Minibinder mutations against Speedy protein B-like

The starting design was a 94-residue minibinder set against a largely helical surface of Speedy protein B-like, from Eutheria. All structures and changes in binding described here were computed, and none was measured.

Target sequence: MHEKRQRESTVEPEHHEVFNRLLEDPVIQRFLAWDKKLRVSDKYLLSMVIAYFSRAGLFSWQYQRIHFFLALYLASDMEEDNQAPKQAIFFFLYGKSHFHRPMFHKLRFQFIRSMYWNIRVSREECEEIQAYDPEHWVWGRDRALIA

Starting design: DDDDDEDDDSIEELFDELDDAIEIFFDIVERIQENRDDDDRREKLIEILEKIPEKIFELIKEILEAIRRRGEDSNDLIRLFLILKLFLDFYKLV

Structure prediction before any mutation:
Amino acid sequence: MHEKRQRESTVEPEHHEVFNRLLEDPVIQRFLAWDKKLRVSDKYLLSMVIAYFSRAGLFSWQYQRIHFFLALYLASDMEEDNQAPKQAIFFFLYGKSHFHRPMFHKLRFQFIRSMYWNIRVSREECEEIQAYDPEHWVWGRDRALIA
Amino acid sequence: DDDDDEDDDSIEELFDELDDAIEIFFDIVERIQENRDDDDRREKLIEILEKIPEKIFELIKEILEAIRRRGEDSNDLIRLFLILKLFLDFYKLV
Repeated sequence: MHEKRQRESTVEPEHHEVFNRLLEDPVIQRFLAWDKKLRVSDKYLLSMVIAYFSRAGLFSWQYQRIHFFLALYLASDMEEDNQAPKQAIFFFLYGKSHFHRPMFHKLRFQFIRSMYWNIRVSREECEEIQAYDPEHWVWGRDRALIA
Repeated sequence: DDDDDEDDDSIEELFDELDDAIEIFFDIVERIQENRDDDDRREKLIEILEKIPEKIFELIKEILEAIRRRGEDSNDLIRLFLILKLFLDFYKLV
């Protein structure tokens, strides 16, 4: 048995497959098209989504549309000091309604708890995730090229 | 495991209690919305809801003090501040 320290989680092909399945979801496609300036869905944030899928304790089939947005909301919260990017995600899902806020924040808390609070994702991890399929169209979502 | 040192895993027990209290808080807020048309039930739920933040902040204080007594552990402190941030993100809207 190897005594080297293991990472708590490792991105596997099944996590990429979950992500790719969710990209076929019409609501997620509309969200990505809506975010033309890539403020909430650039390649680094989407890489973080895959990393979070590798850390949450769900089976592959349990990942649904809501988990994509929860992961993306978390990624935005971790990378931005201001509230505008993560609030835009909530606005896309629910508009100006406050009715769904308790449910959303409960699911967000449970999602982070399921990752055992391991929510930091390094630049190197994002680059490794992108390298799995370097030709994937999502990696063309480069915020630096738009600004 | 029956050591004379009682400085056990009490911090992890406190974290579990904190996590549970926060999940109950979210559940109660959700139930209040579901019971908008039942004034008696809604009022009882609000009364329960108003007590939970005090318990949450008390647990956060106890965890912080326990971390200080044990010696600094950045992982526990980072976890505590993240939990606080998540709770306050929502609590300010209620």

Binder helix 1 laid Ile22 and Phe26 against target Phe109. Its Asp19, Asp20 and Glu23 formed salt bridges with target Arg113, as did its Asp27 and Glu30 with target Lys106. From helix 3, Arg79, Leu82 and Ile83 gathered around target Trp117, Leu86 met target Phe109 and Ile112, and Phe90 rested on target Pro102 and His105. Binder Lys85 paired with target Asp77, and binder Asp89 with target Lys86 and Arg108.

Predicted affinity following Phe26 to Ile, in binder helix 1, turned out lower than for the starting design. Isoleucine still reached target Lys106 and Phe109 but not His105, and binder Asp27 lost its salt bridge. New contacts with target Arg120 did not compensate, suggesting that the flat ring fitted better than a shorter, branched side chain. The starting design remained the current lead.

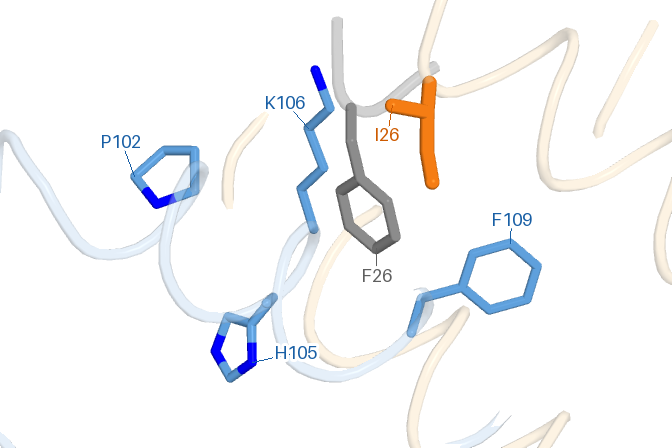
Phe26 to Ile, with the old side chain in gray, the new one in orange, and target Pro102, His105, Lys106 and Phe109 in blue. Dashes in these pictures mark polar contacts in a single prediction; the text follows the consensus of the predictions, so the two can differ.

Arg36 to Lys, applied to a binder loop, yielded predicted binding about equivalent to the current lead's. Arginine had leaned on target Phe99, whereas lysine found no lasting partner, so that contact appeared dispensable. The mutation was not kept.

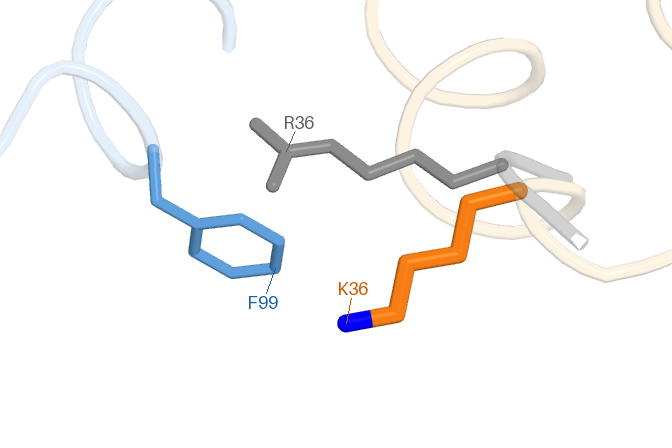
Arg36 to Lys, shown with target Phe99.

With Leu93 to Met in helix 3, the binder was expected to bind about as tightly as the current lead. Leucine had only grazed target Arg101, and the longer methionine settled against it. Closer contact with that flexible, charged side chain apparently added little, and leucine stayed.

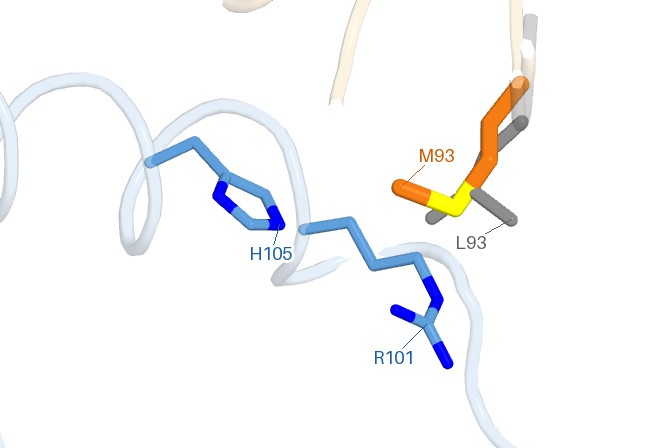
Leu93 to Met, shown with target Arg101 and His105.

The computed binding call for Asp89 to Gln, in binder helix 3, was essentially no change. Aspartate had bridged to target Lys86 and Arg108 while sitting near the negative charge of target Asp77. Neutral glutamine made a hydrogen bond to target Arg108 instead. Lost attraction and relieved repulsion may have cancelled out, and the current lead stood.

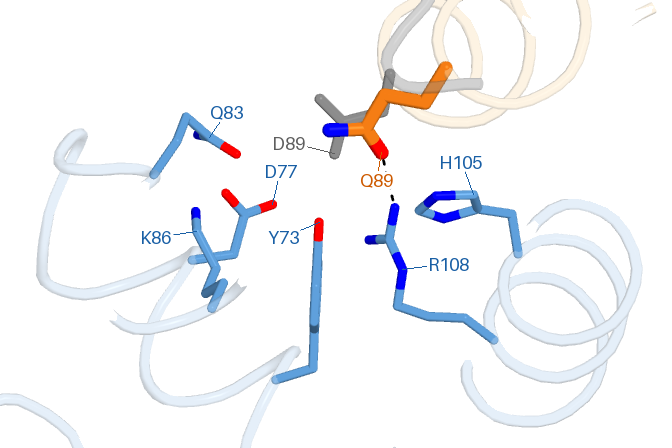
Asp89 to Gln, shown with target residues including Asp77, Lys86 and Arg108.

Assessed for binding to the target, the Ile22 to Lys design was predicted to bind far less strongly than the current lead. Isoleucine on binder helix 1 had lain against target Phe109, and with lysine the binder could not be placed reliably. A charge forced against that hydrophobic ring was a plausible cause. The design was dropped.

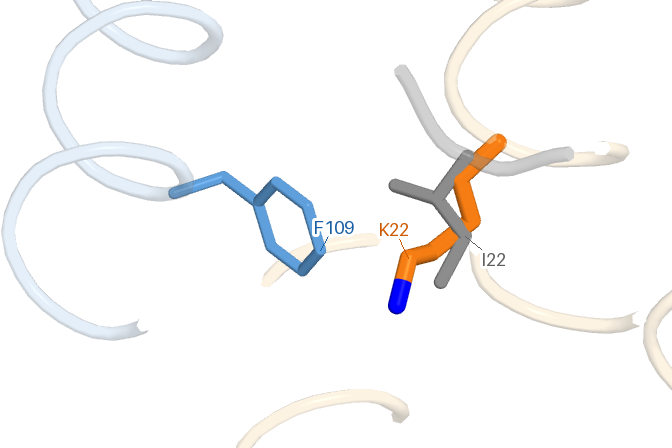
Ile22 to Lys, shown with target Phe109.

Carrying Phe26 to Trp, the binder formed a modelled interaction far weaker than the current lead's. Phenylalanine had fitted against target His105, Lys106 and Phe109, but tryptophan left the binding arrangement uncertain. Together with the isoleucine result, this suggested a site sensitive to size and shape, so phenylalanine stayed.

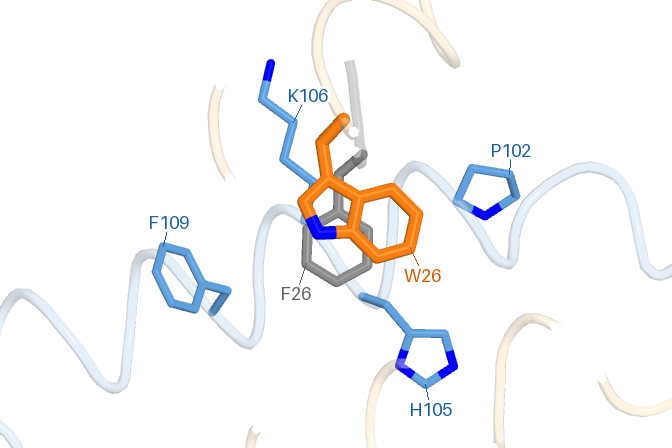
Phe26 to Trp, shown with target Pro102, His105, Lys106 and Phe109.

Computed affinity after Asp19 to Lys, in binder helix 1, came out lower. Lysine still touched target Phe109 and Trp117, but the salt bridge with target Arg113 disappeared, and contacts with target Pro102 and His105 thinned farther along the helix. A positive charge probably suited the neighbourhood of that arginine poorly. The mutation was set aside.

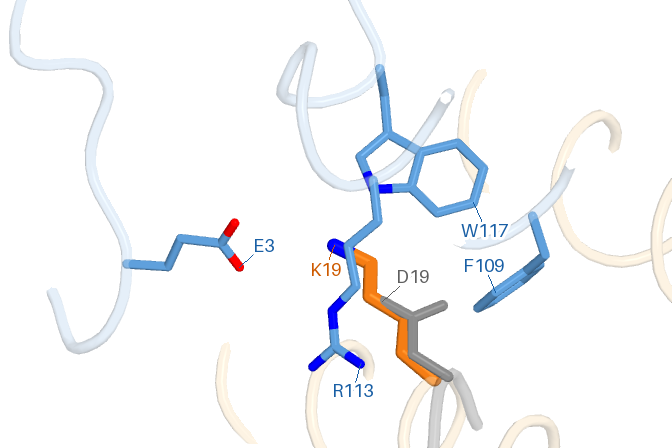
Asp19 to Lys, shown with target Phe109, Arg113 and Trp117.

Phe90 to Arg, applied to helix 3, yielded a binder predicted to be looser than the current lead. The ring had covered target Pro102 and His105. Arginine kept the histidine contact but left the proline for target Lys106, bringing positive charges together. The binder shifted, separating its Ile22 from target Phe109 and breaking the bridge from its Glu23 to target Arg113. Repulsion and lost hydrophobic contact may both have contributed, and the design was discarded.

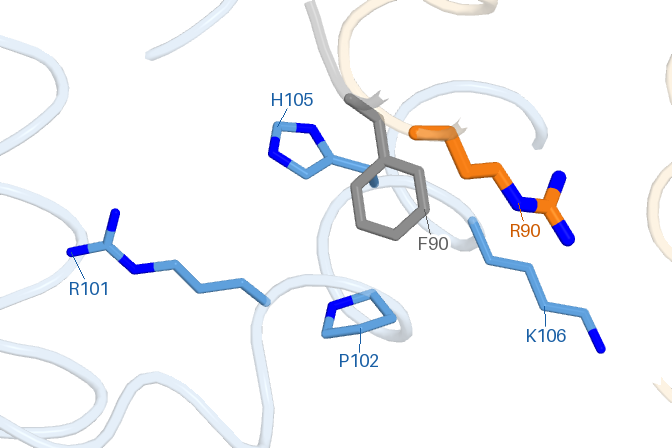
Phe90 to Arg, shown with target Arg101, Pro102, His105 and Lys106.

With Gln33 to Val in helix 1, the binder was expected to hold the target about as tightly as before. Glutamine had hydrogen-bonded to the backbone of target Phe99 and touched both that residue and target Pro102. Valine retained only nonpolar contact with Phe99, so the hydrogen bond seemed unnecessary in this design. The current lead was unchanged.

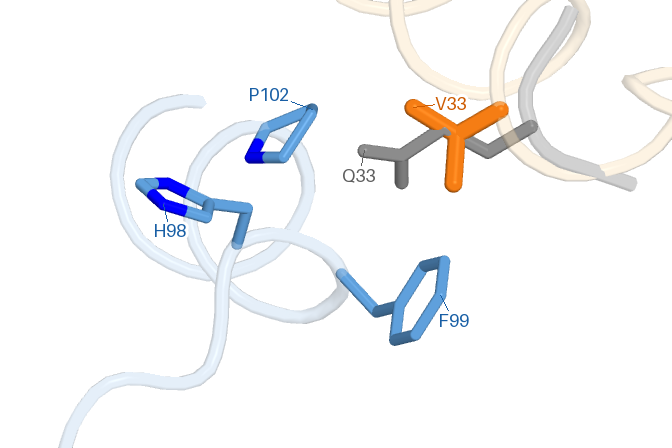
Gln33 to Val, shown with target His98, Phe99 and Pro102.

The predicted binding call for Glu23 to Asp, in binder helix 1, was a gain. The shorter acid preserved the salt bridge with target Arg113 and no longer touched target Phe109. It may have helped to withdraw a charged side chain from that ring. The contacts did not fully explain the gain, however, since binder Asp20 and Asp27 lost their salt bridges and binder Lys85 came near the positive target Arg108. This design became the current lead.

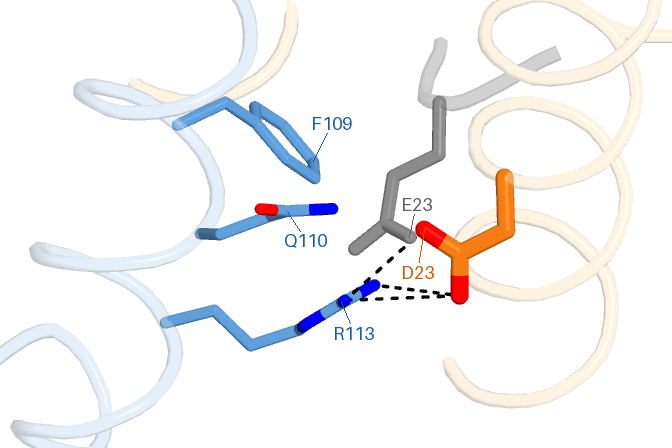
Glu23 to Asp, shown with target Phe109, Gln110 and Arg113.

When Asn75 to Asp was assessed on the new lead, the design was predicted to bind about as strongly. Neither side chain at this binder helix 3 position engaged the target consistently, which probably left the added charge with little to do. It was not carried forward.

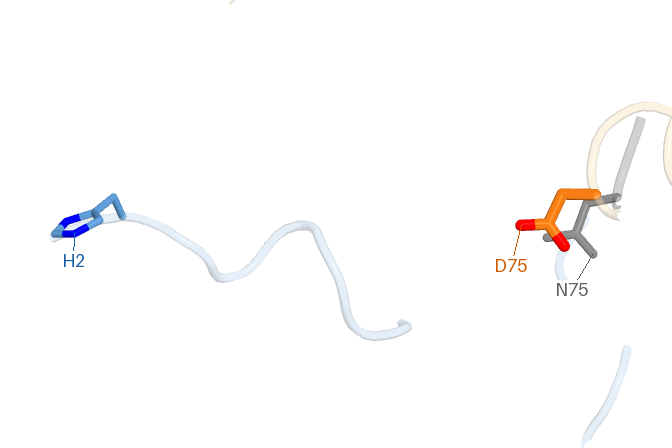
Asn75 to Asp, shown with target His2.

Carrying Arg79 to Ile in helix 3, the binder formed a modelled interaction stronger than the current lead's. Both residues lay against target Trp117, so the contacts alone did not account for the difference. A compact hydrophobic side chain may have suited the indole ring better than a long, charged one. This design, holding both Asp23 and Ile79, became the current lead.

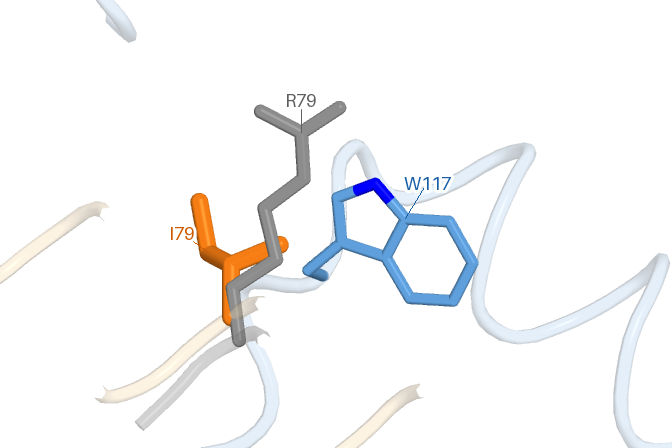
Arg79 to Ile, shown with target Trp117.

Predicted affinity following Gln33 to Val, now made in this lead, turned out far lower. Here the binder's glutamine only brushed target Phe99, while valine made fuller contact with it and the binder changed position. That movement may have mattered, but the local contacts did not explain so large a loss. A mutation that had been neutral in the starting design thus proved costly in a close relative, and it was rejected.

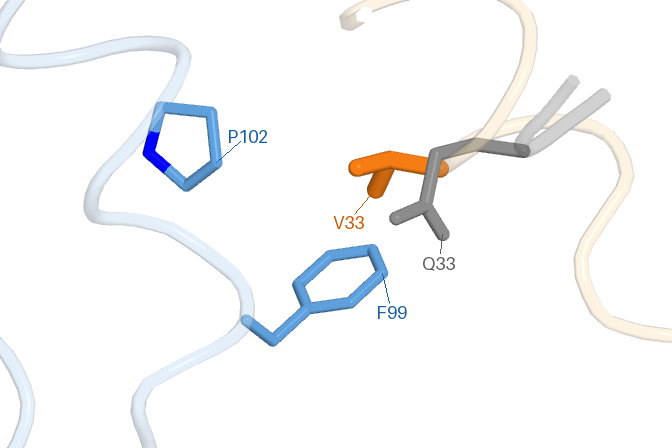
Gln33 to Val, shown with target Phe99 and Pro102.

Phe26 to Ile, applied to the same lead, yielded a far looser binder in the prediction. Both side chains touched target Lys106 and Phe109, but the binder moved. Although new contacts formed elsewhere, its Leu82 came away from target Trp117 and its Ile83 from target Phe109. The ring at position 26 therefore seemed to help seat helix 3 as well, and it was retained.

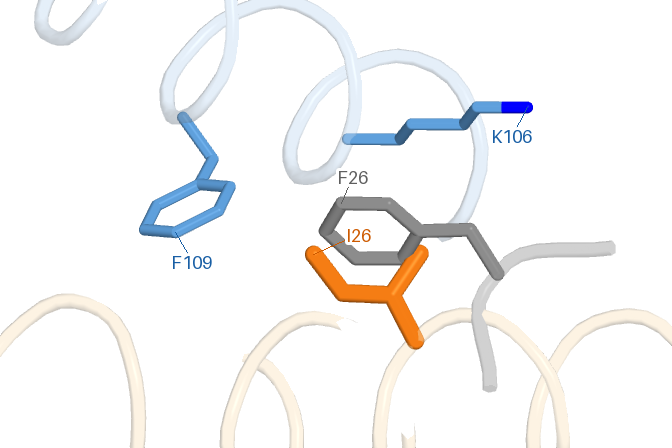
Phe26 to Ile, shown with target Lys106 and Phe109.

With Lys85 to Glu in helix 3, the binder was expected to bind far less tightly than the current lead. Lysine had paired with target Asp77 despite the nearby positive charges of target Lys86 and Arg108. Glutamate reversed this, bridging to those basic residues while facing the acid, and binder Ile83 lost touch with target Phe109. The Asp77 pairing may have been the more valuable, perhaps because binder Asp89 already engaged target Arg108. Lysine stayed.

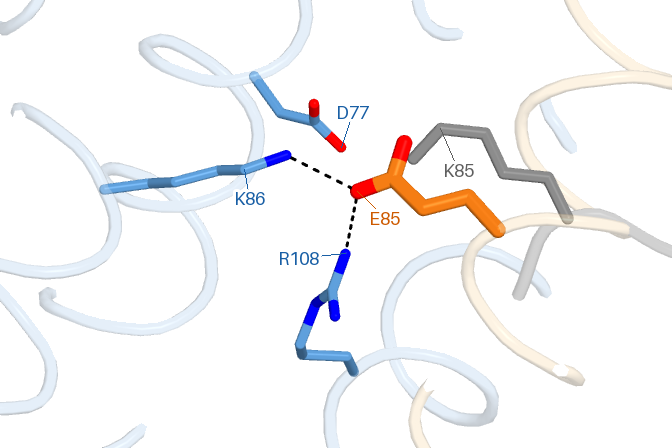
Lys85 to Glu, shown with target Asp77, Lys86 and Arg108.

The best design overall carried Glu23 to Asp and Arg79 to Ile. It was predicted to bind far better than the starting design, with a confidently modelled interface.

Final design: DDDDDEDDDSIEELFDELDDAIDIFFDIVERIQENRDDDDRREKLIEILEKIPEKIFELIKEILEAIRRRGEDSNDLIILFLILKLFLDFYKLV

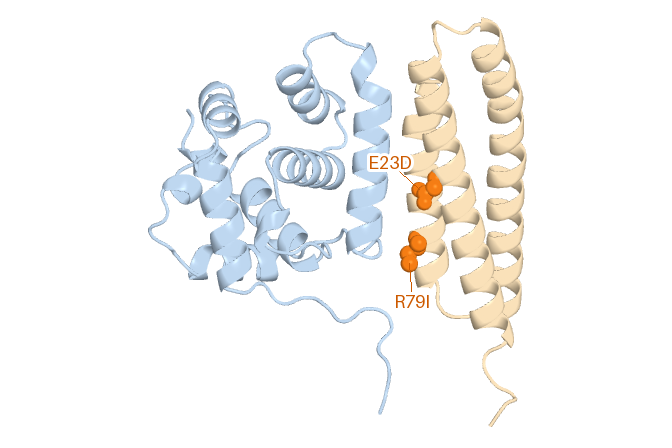
The whole final complex, with the target in pale blue, the binder in pale orange, and the side chains that differ from the start as orange spheres.

The predictions favored a binder that covered target Phe109, Ile112 and Trp117 with hydrophobic side chains, supplied here by Ile22, Phe26, Ile79, Leu82, Ile83 and Leu86, while binder Phe90 covered target Pro102 and His105. Phenylalanine did better than isoleucine or tryptophan at binder position 26, and isoleucine better than arginine at 79. Around this core, they favored aspartates at binder positions 19 and 23 facing target Arg113, and lysine at 85 facing target Asp77. Binder Glu30 paired with target Lys106, though its role, like those of binder positions 82, 83 and 86, was never tested by mutation.

The predictions argued against positive charges at binder positions 19, 22 and 90, against glutamate at 85, and against valine at 33 once Asp23 and Ile79 were present. The mutations tried at binder positions 36, 75, 89 and 93 made little computed difference.